The target was the sulfate transporter/antisigma-factor antagonist STAS from Desulfocurvibacter africanus.

Target sequence: MGNCEKVDDRLVLSGEFTIEHAADLKAFLAEAAAAGGPGLVDLTQVTRAGISLFQLLISFATTMEASGFDVRFTGLNEYLTSLAETAGVRDALAPHIAEGG

Starting minibinder sequence: SSYKKFFIGLANKELYEILESMSEEELEKKVEEVAALEEVRKAVEKLIEKAKSKGFDEKQILEIVYYFLFKSIFPPL

Co-folded model of the target and the binder:
């Protein structure tokens, strides 16, 4: 359902990211962090998410920043923003959200 | 019965070790204790109502509730 790819200087997530996919996503992000990036995560193509997505992204950002690399999330649409707000994770995400334009 | 799997997927390194040492039964009892607190029950009911009004499905609502309970049991370290 969900897919994770490195495309140019971005990590592109597409499809569905729920608890069933958390182990695979965690492994992907851990490998990217070990490689020093990239730190731009493109969420434009995410169609459905659980809270595990946001927690793994925050953990990734924390790990990367501890190693001296910035992390930014782009493509947070209204659906993802509403989910983050409802779940109470919006404030934790906010420092990493890229300006859309 | 999926609390441990869900919480492990969210845990930082130190919490992961704590969760790995807990049995499913121990964790379930802890979740039930916290969920039985009146303040927590009322907050969960409001959270479910809000999530439904925003159109989230049952799986998403369950994850939202699990995360709320997770934060209630394991405050930031």
């Amino acid at each position: 359902m969900g897919n994770c790819e490195k495309v140019d200087d971005r990590l592109v997530l597409s499809g569905e990211f729920t608890i069933e996919h958390a182990a695979d996503l965690k492994a992907f992000l851990a490998e990217a962090a070990a490689a020093g990036g990239p730190g731009l995560v493109d969420l434009t193509q995410v169609t459905r998410a659980g809270i595990s997505l946001f927690q793994l992204l925050i953990s990734f950002a924390t790990t990367m920043e501890a190693s001296g690399f910035d992390v930014r999330f782009t493509g947070l649409n209204e659906y993802l923003t509403s989910l983050a707000e409802t779940a109470g994770v919006r404030d934790a995400l906010a420092p990493h959200i890229a300006e859309g334009g | 019965s999926s609390y441990k799997k869900f919480f492990i997927g969210l845990a930082n390194k130190e919490l992961y070790e704590i969760l790995e040492s807990m049995s499913e039964e121990e964790l379930e009892k802890k979740v039930e204790e916290v969920a039985a607190l009146e303040e927590v029950r009322k907050a969960v009911e409001k959270l479910i109502e809000k999530a439904k009004s925003k159109g989230f499905d049952e799986k998403q609502i369950l994850e939202i509730v699990y995360y709320f309970l997770f934060k209630s049991i394991f405050p930031p370290l």

All structures here were computer models, and every binding outcome was predicted from them rather than measured.

The first variant carried D57E, which lengthened an acidic side chain in a binder loop by one carbon. The starting binder, which served as the working design, had no reliable placement on the target, so neither D57 nor any other residue had contacts that could be trusted. The mutation was predicted to leave the stability of the complex about the same and was not kept. The placement stayed uncertain, suggesting that a little more reach with the same charge was not enough to anchor the binder.

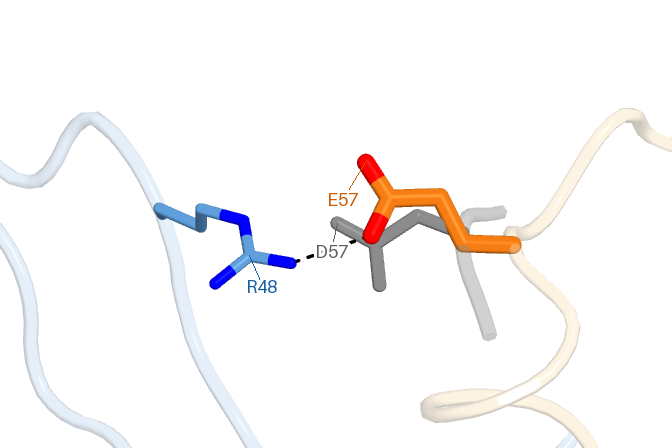
Binder mutation D57E near target R48, with the old side chain in gray, the new one in orange and the target residue in blue. In every panel, a dashed line is a polar contact in that particular model; the discussion ignores those that don't recur across predictions.

K54N replaced a long, positively charged lysine in the binder's fourth helix, which had no established partner, with a shorter, neutral amide. Predicted stability hardly moved, and K54 stayed. This variant also lacked a dependable binding position, so there were no contacts to interpret.

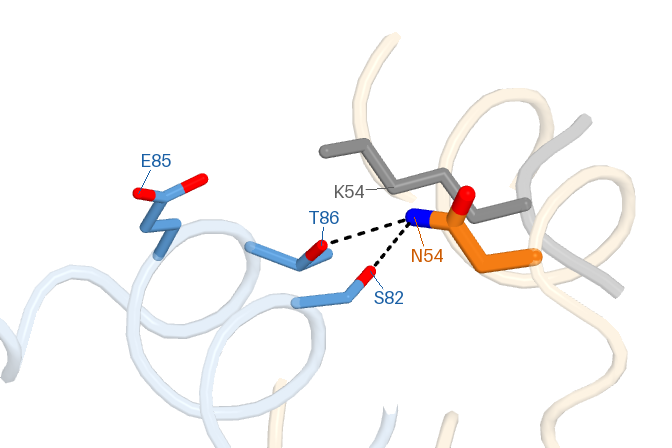
Binder mutation K54N with target S82, E85 and T86.

In the binder's third helix, A36S added a hydroxyl group to an alanine whose contacts were unknown. The change was predicted neither to stabilize nor to destabilize the complex, and it was set aside. S36 made no consistent contact with the target, which probably explained its lack of effect.

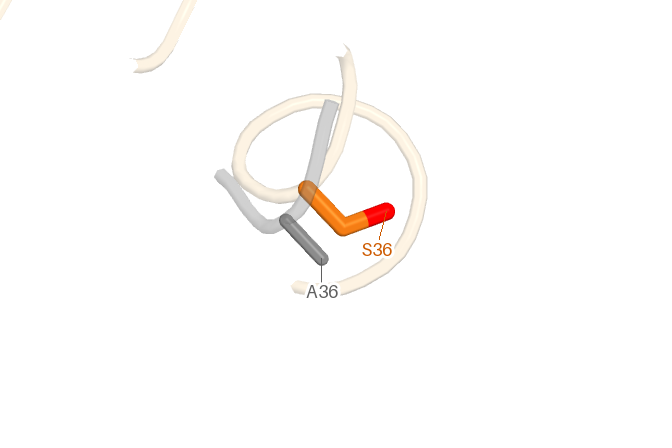
Binder mutation A36S, with no target residue close enough to be drawn.

I64M exchanged a branched isoleucine in the binder's fifth helix, again without assigned contacts, for a more flexible methionine. The complex was predicted to be about as stable as before, so I64 remained. M64 rested against target I51 and T86. Trading one hydrophobic side chain for another of similar volume apparently offered little advantage.

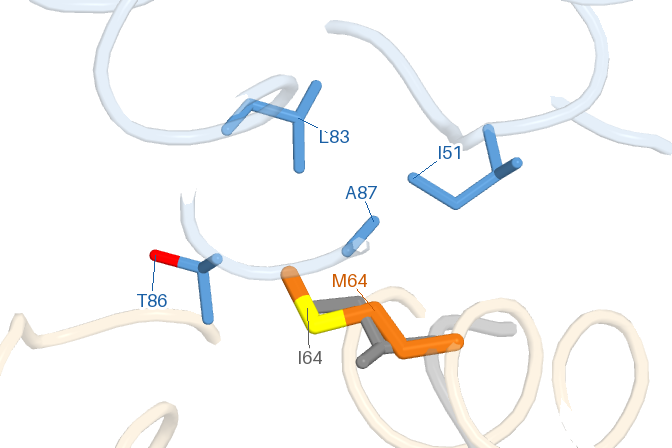
Binder mutation I64M among target I51, L83, T86 and A87.

One position earlier, E63K reversed the charge of a binder glutamate whose partners were also unresolved. This was predicted to destabilize the complex and was discarded. K63 could not be placed reliably on the target, so contacts did not explain the loss. One possibility was that the position needed a hydrogen-bond acceptor, a role that a carboxylate can fill and a lysine's ammonium group cannot.

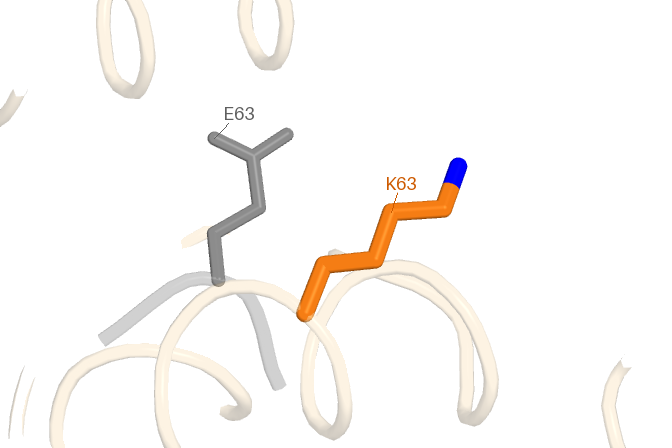
Binder mutation E63K, with the old binder laid onto the new pose and no target residue near enough to be drawn.

F6I turned an aromatic ring in the binder's first helix, with no defined contacts, into a smaller, branched hydrophobic group. The prediction showed essentially no change in stability, and F6 was retained. With the binding position still unsettled, the result said little about which shape the target preferred there.

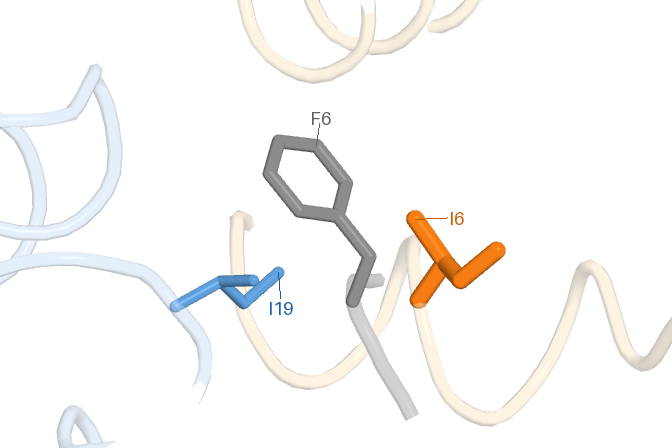
Binder mutation F6I beside target I19.

K54Y put a tyrosine in place of the fourth-helix lysine, which still had no known partner. The variant was predicted to destabilize the complex and was dropped. It gave no trustworthy contacts. Since asparagine had removed the same charge without a penalty, the bulky ring was a likelier cause than the loss of charge.

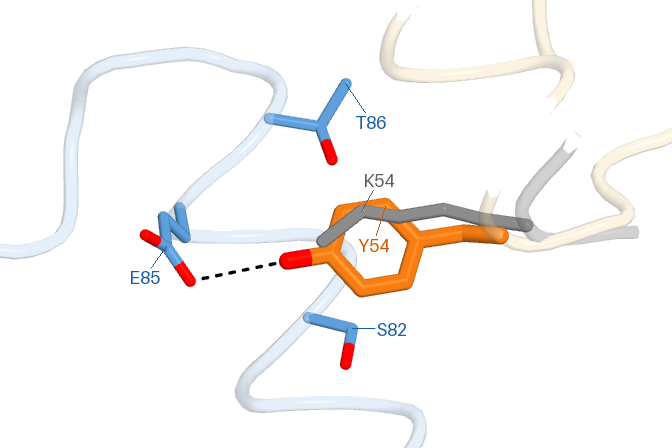
Binder mutation K54Y with target S82, E85 and T86.

L10F introduced an aromatic ring into the binder's first helix, at a leucine whose contacts were undetermined. Its predicted effect on the complex was neutral, and the working design kept L10. F10 lay against target I51, and a hydrogen bond involving the backbone linked it to target Q55. These contacts seemed insufficient to improve a binder that was otherwise poorly anchored.

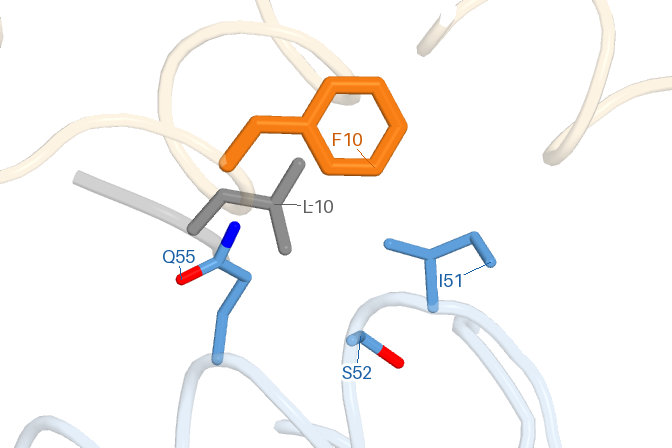
Binder mutation L10F near target I51, S52 and Q55.

With I64W, the largest aromatic side chain replaced the binder's fifth-helix isoleucine, still without assigned partners in the working design. Tryptophan was predicted to destabilize the complex, and it was not adopted. No clear binding arrangement emerged. Methionine had been tolerated here, so the broad, rigid indole may have needed more room than was available.

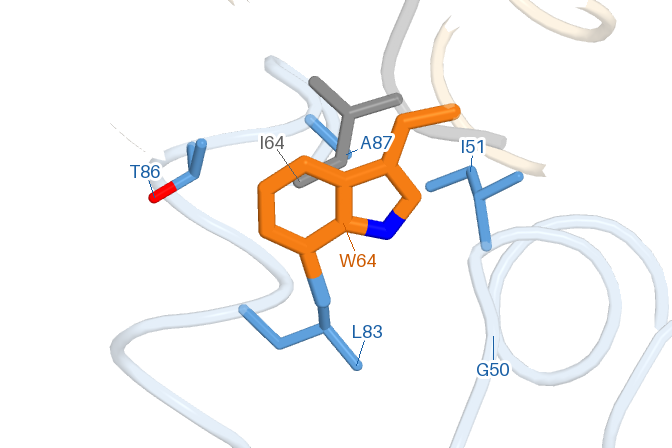
Binder mutation I64W among target G50, I51, L83, T86 and A87.

L10M swapped the binder's L10, its contacts still undefined, for an unbranched side chain of similar size. Stability was predicted to remain much as it was, and the mutation was left out. The binder's position stayed ambiguous, and the modest change in shape presumably added little hydrophobic surface.

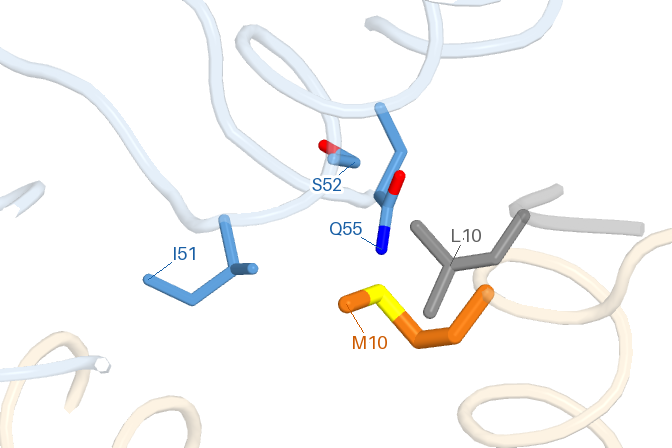
Binder mutation L10M near target I51, S52 and Q55.

G9V gave a small, branched side chain to a first-helix glycine with no established contacts. The mutation was predicted to stabilize the complex, and this variant became the working design. Binder V9 nestled against target I19, A22 and L56, a hydrophobic patch that glycine had no side chain to cover. Burying that patch probably helped to fix the binder in place. Replacing a flexible glycine may also have steadied the helix.

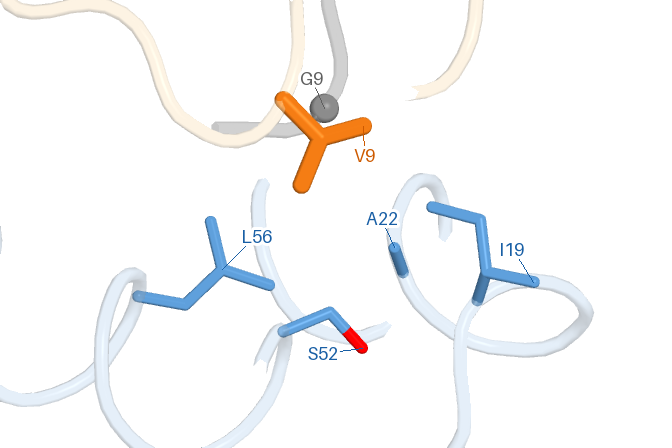
Binder mutation G9V with target I19, A22, S52 and L56.

L10F was then made in the G9V working design, where binder L10 touched target Q55. This time phenylalanine was predicted to stabilize the complex, making G9V+L10F the working design. F10 kept the contact with target Q55 and also reached target I51, adding nonpolar packing next to the patch covered by V9. The ring probably paid off only once its neighbor held the helix against the target. A mutation that was neutral in one background had become useful in another.

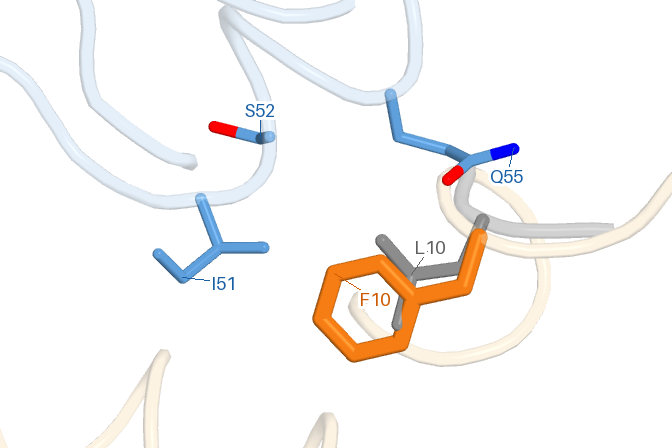
Binder mutation L10F in the G9V background, with target I51, S52 and Q55.

F56L shrank a binder loop phenylalanine that lay against target Y79, S82, L83 and T86. A large destabilization of the complex was predicted, and F56 was kept. The variant no longer had a well-defined position on the target. Although leucine is also hydrophobic, it probably could not replace a flat ring that spanned about two turns of a target helix.

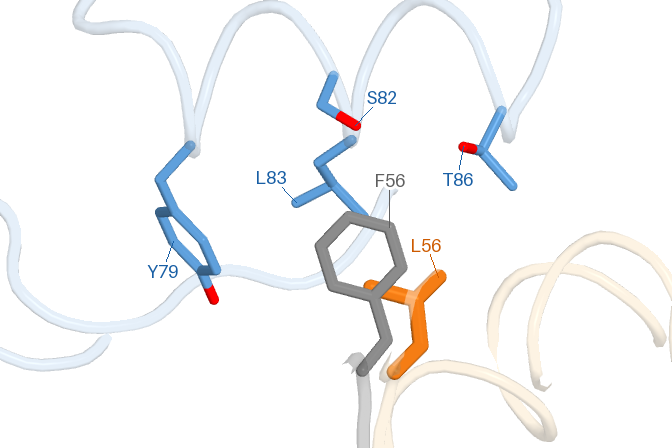
Binder mutation F56L alongside target Y79, S82, L83 and T86.

I64Y placed a ring with a polar tip where binder I64 now contacted target I51, L83 and A87. It was predicted to destabilize the complex severely and was rejected. Here too the binder lost its reliable placement. Taken with the tolerated methionine and the unfavorable tryptophan, the result suggested a snug, nonpolar site that accepted medium-sized aliphatic groups better than large aromatic ones.

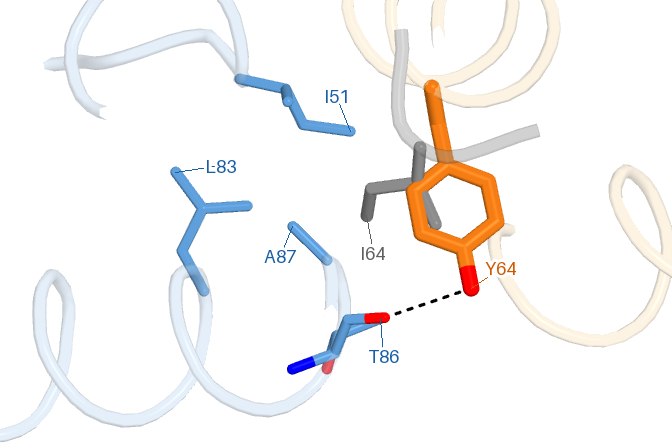
Binder mutation I64Y among target I51, L83, T86 and A87.

Q60E converted an amide in the binder's fifth helix into a carboxylate of nearly the same shape. Q60 had formed hydrogen bonds with the backbone of target A49 and with target Y79. The change was predicted to stabilize the complex, and the working design became G9V+L10F+Q60E. E60 gave up the bond to A49 but kept the one to Y79 and also packed against that tyrosine. Next door, binder K59 gained a salt bridge with target E16 and a contact with target R48. A charged acceptor may have suited the tyrosine hydroxyl better, though part of the benefit could have come from the neighboring lysine's new interactions.

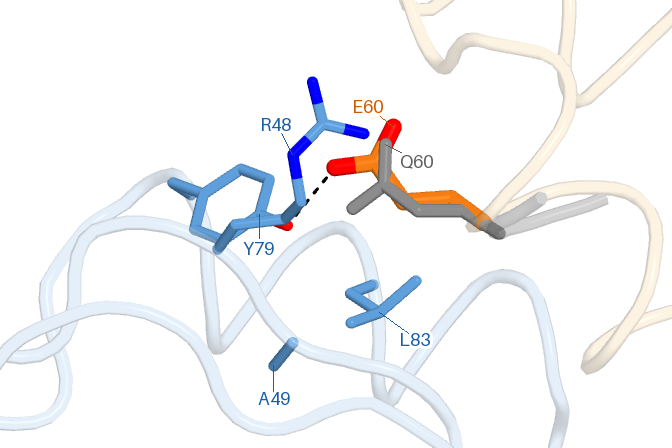
Binder mutation Q60E with target R48, A49, Y79 and L83.

F56L was repeated in this working design, in which binder F56 still touched target Y79, S82, L83 and T86. Once again it was predicted to destabilize the complex greatly, and it was not carried forward. The new leucine reached only target L83 and T86, losing Y79 and S82, while binder K59 no longer packed against target R48. This supported the inference that the full ring was needed to cover the target helix, and perhaps to hold nearby binder residues in position.

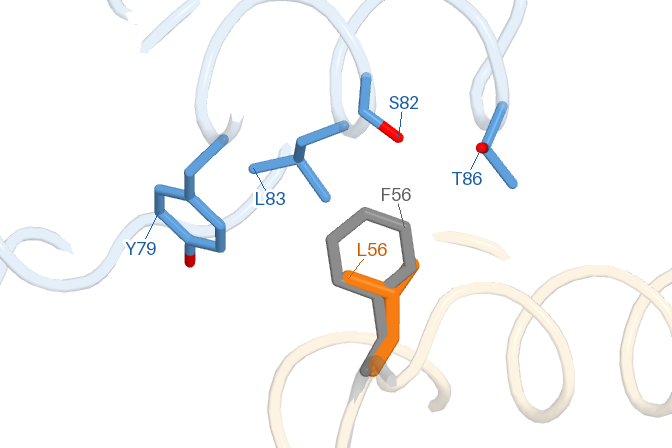
Binder mutation F56L in the G9V+L10F+Q60E background, with target Y79, S82, L83 and T86.

The best design overall was G9V+L10F+Q60E. Together, these mutations were predicted to stabilize the complex greatly relative to the start, and the modeled interface was now well defined.

Final sequence: SSYKKFFIVFANKELYEILESMSEEELEKKVEEVAALEEVRKAVEKLIEKAKSKGFDEKEILEIVYYFLFKSIFPPL

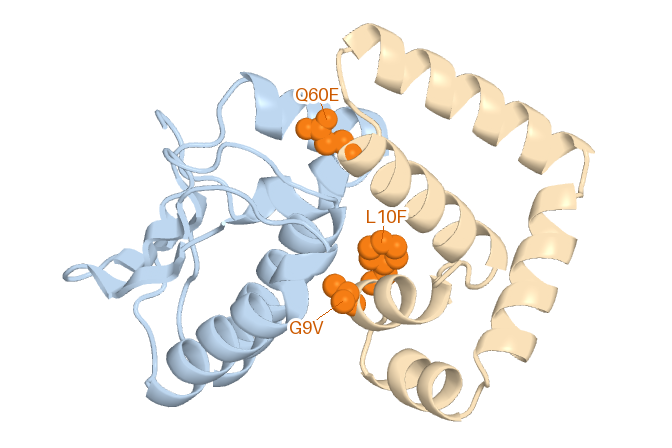
The whole final complex, with the target in pale blue, the binder in pale orange and the side chains that differ from the start as orange spheres.

The predictions favored a binder that covered the target's hydrophobic surface with two helices and a loop. On the binder's first helix, K5 and F6 leaned on target I19, a small hydrophobic V9 sat against target I19, S52 and L56 in the final model, and an aromatic F10 met target I51. In the loop, position 56 called for the phenylalanine ring along target Y79, S82, L83 and T86. On the fifth helix, aliphatic I64 fitted against target I51, L83 and A87, while Y67 contacted target I51, Q55 and V89 and hydrogen-bonded to Q55.

Around that core, the favored design used charged side chains. Binder D57 paired with target R48, binder K59 with target E16, and binder E60 with target Y79. Binder E63 hydrogen-bonded to the backbone of target I19, I51 and S52 and to the S52 side chain, which offered a likely reason why lysine had fared poorly there. The predictions argued against leaving glycine at binder position 9, trimming F56 to leucine, reversing the charge at 63, or placing tyrosine at 54 or a large aromatic side chain at 64.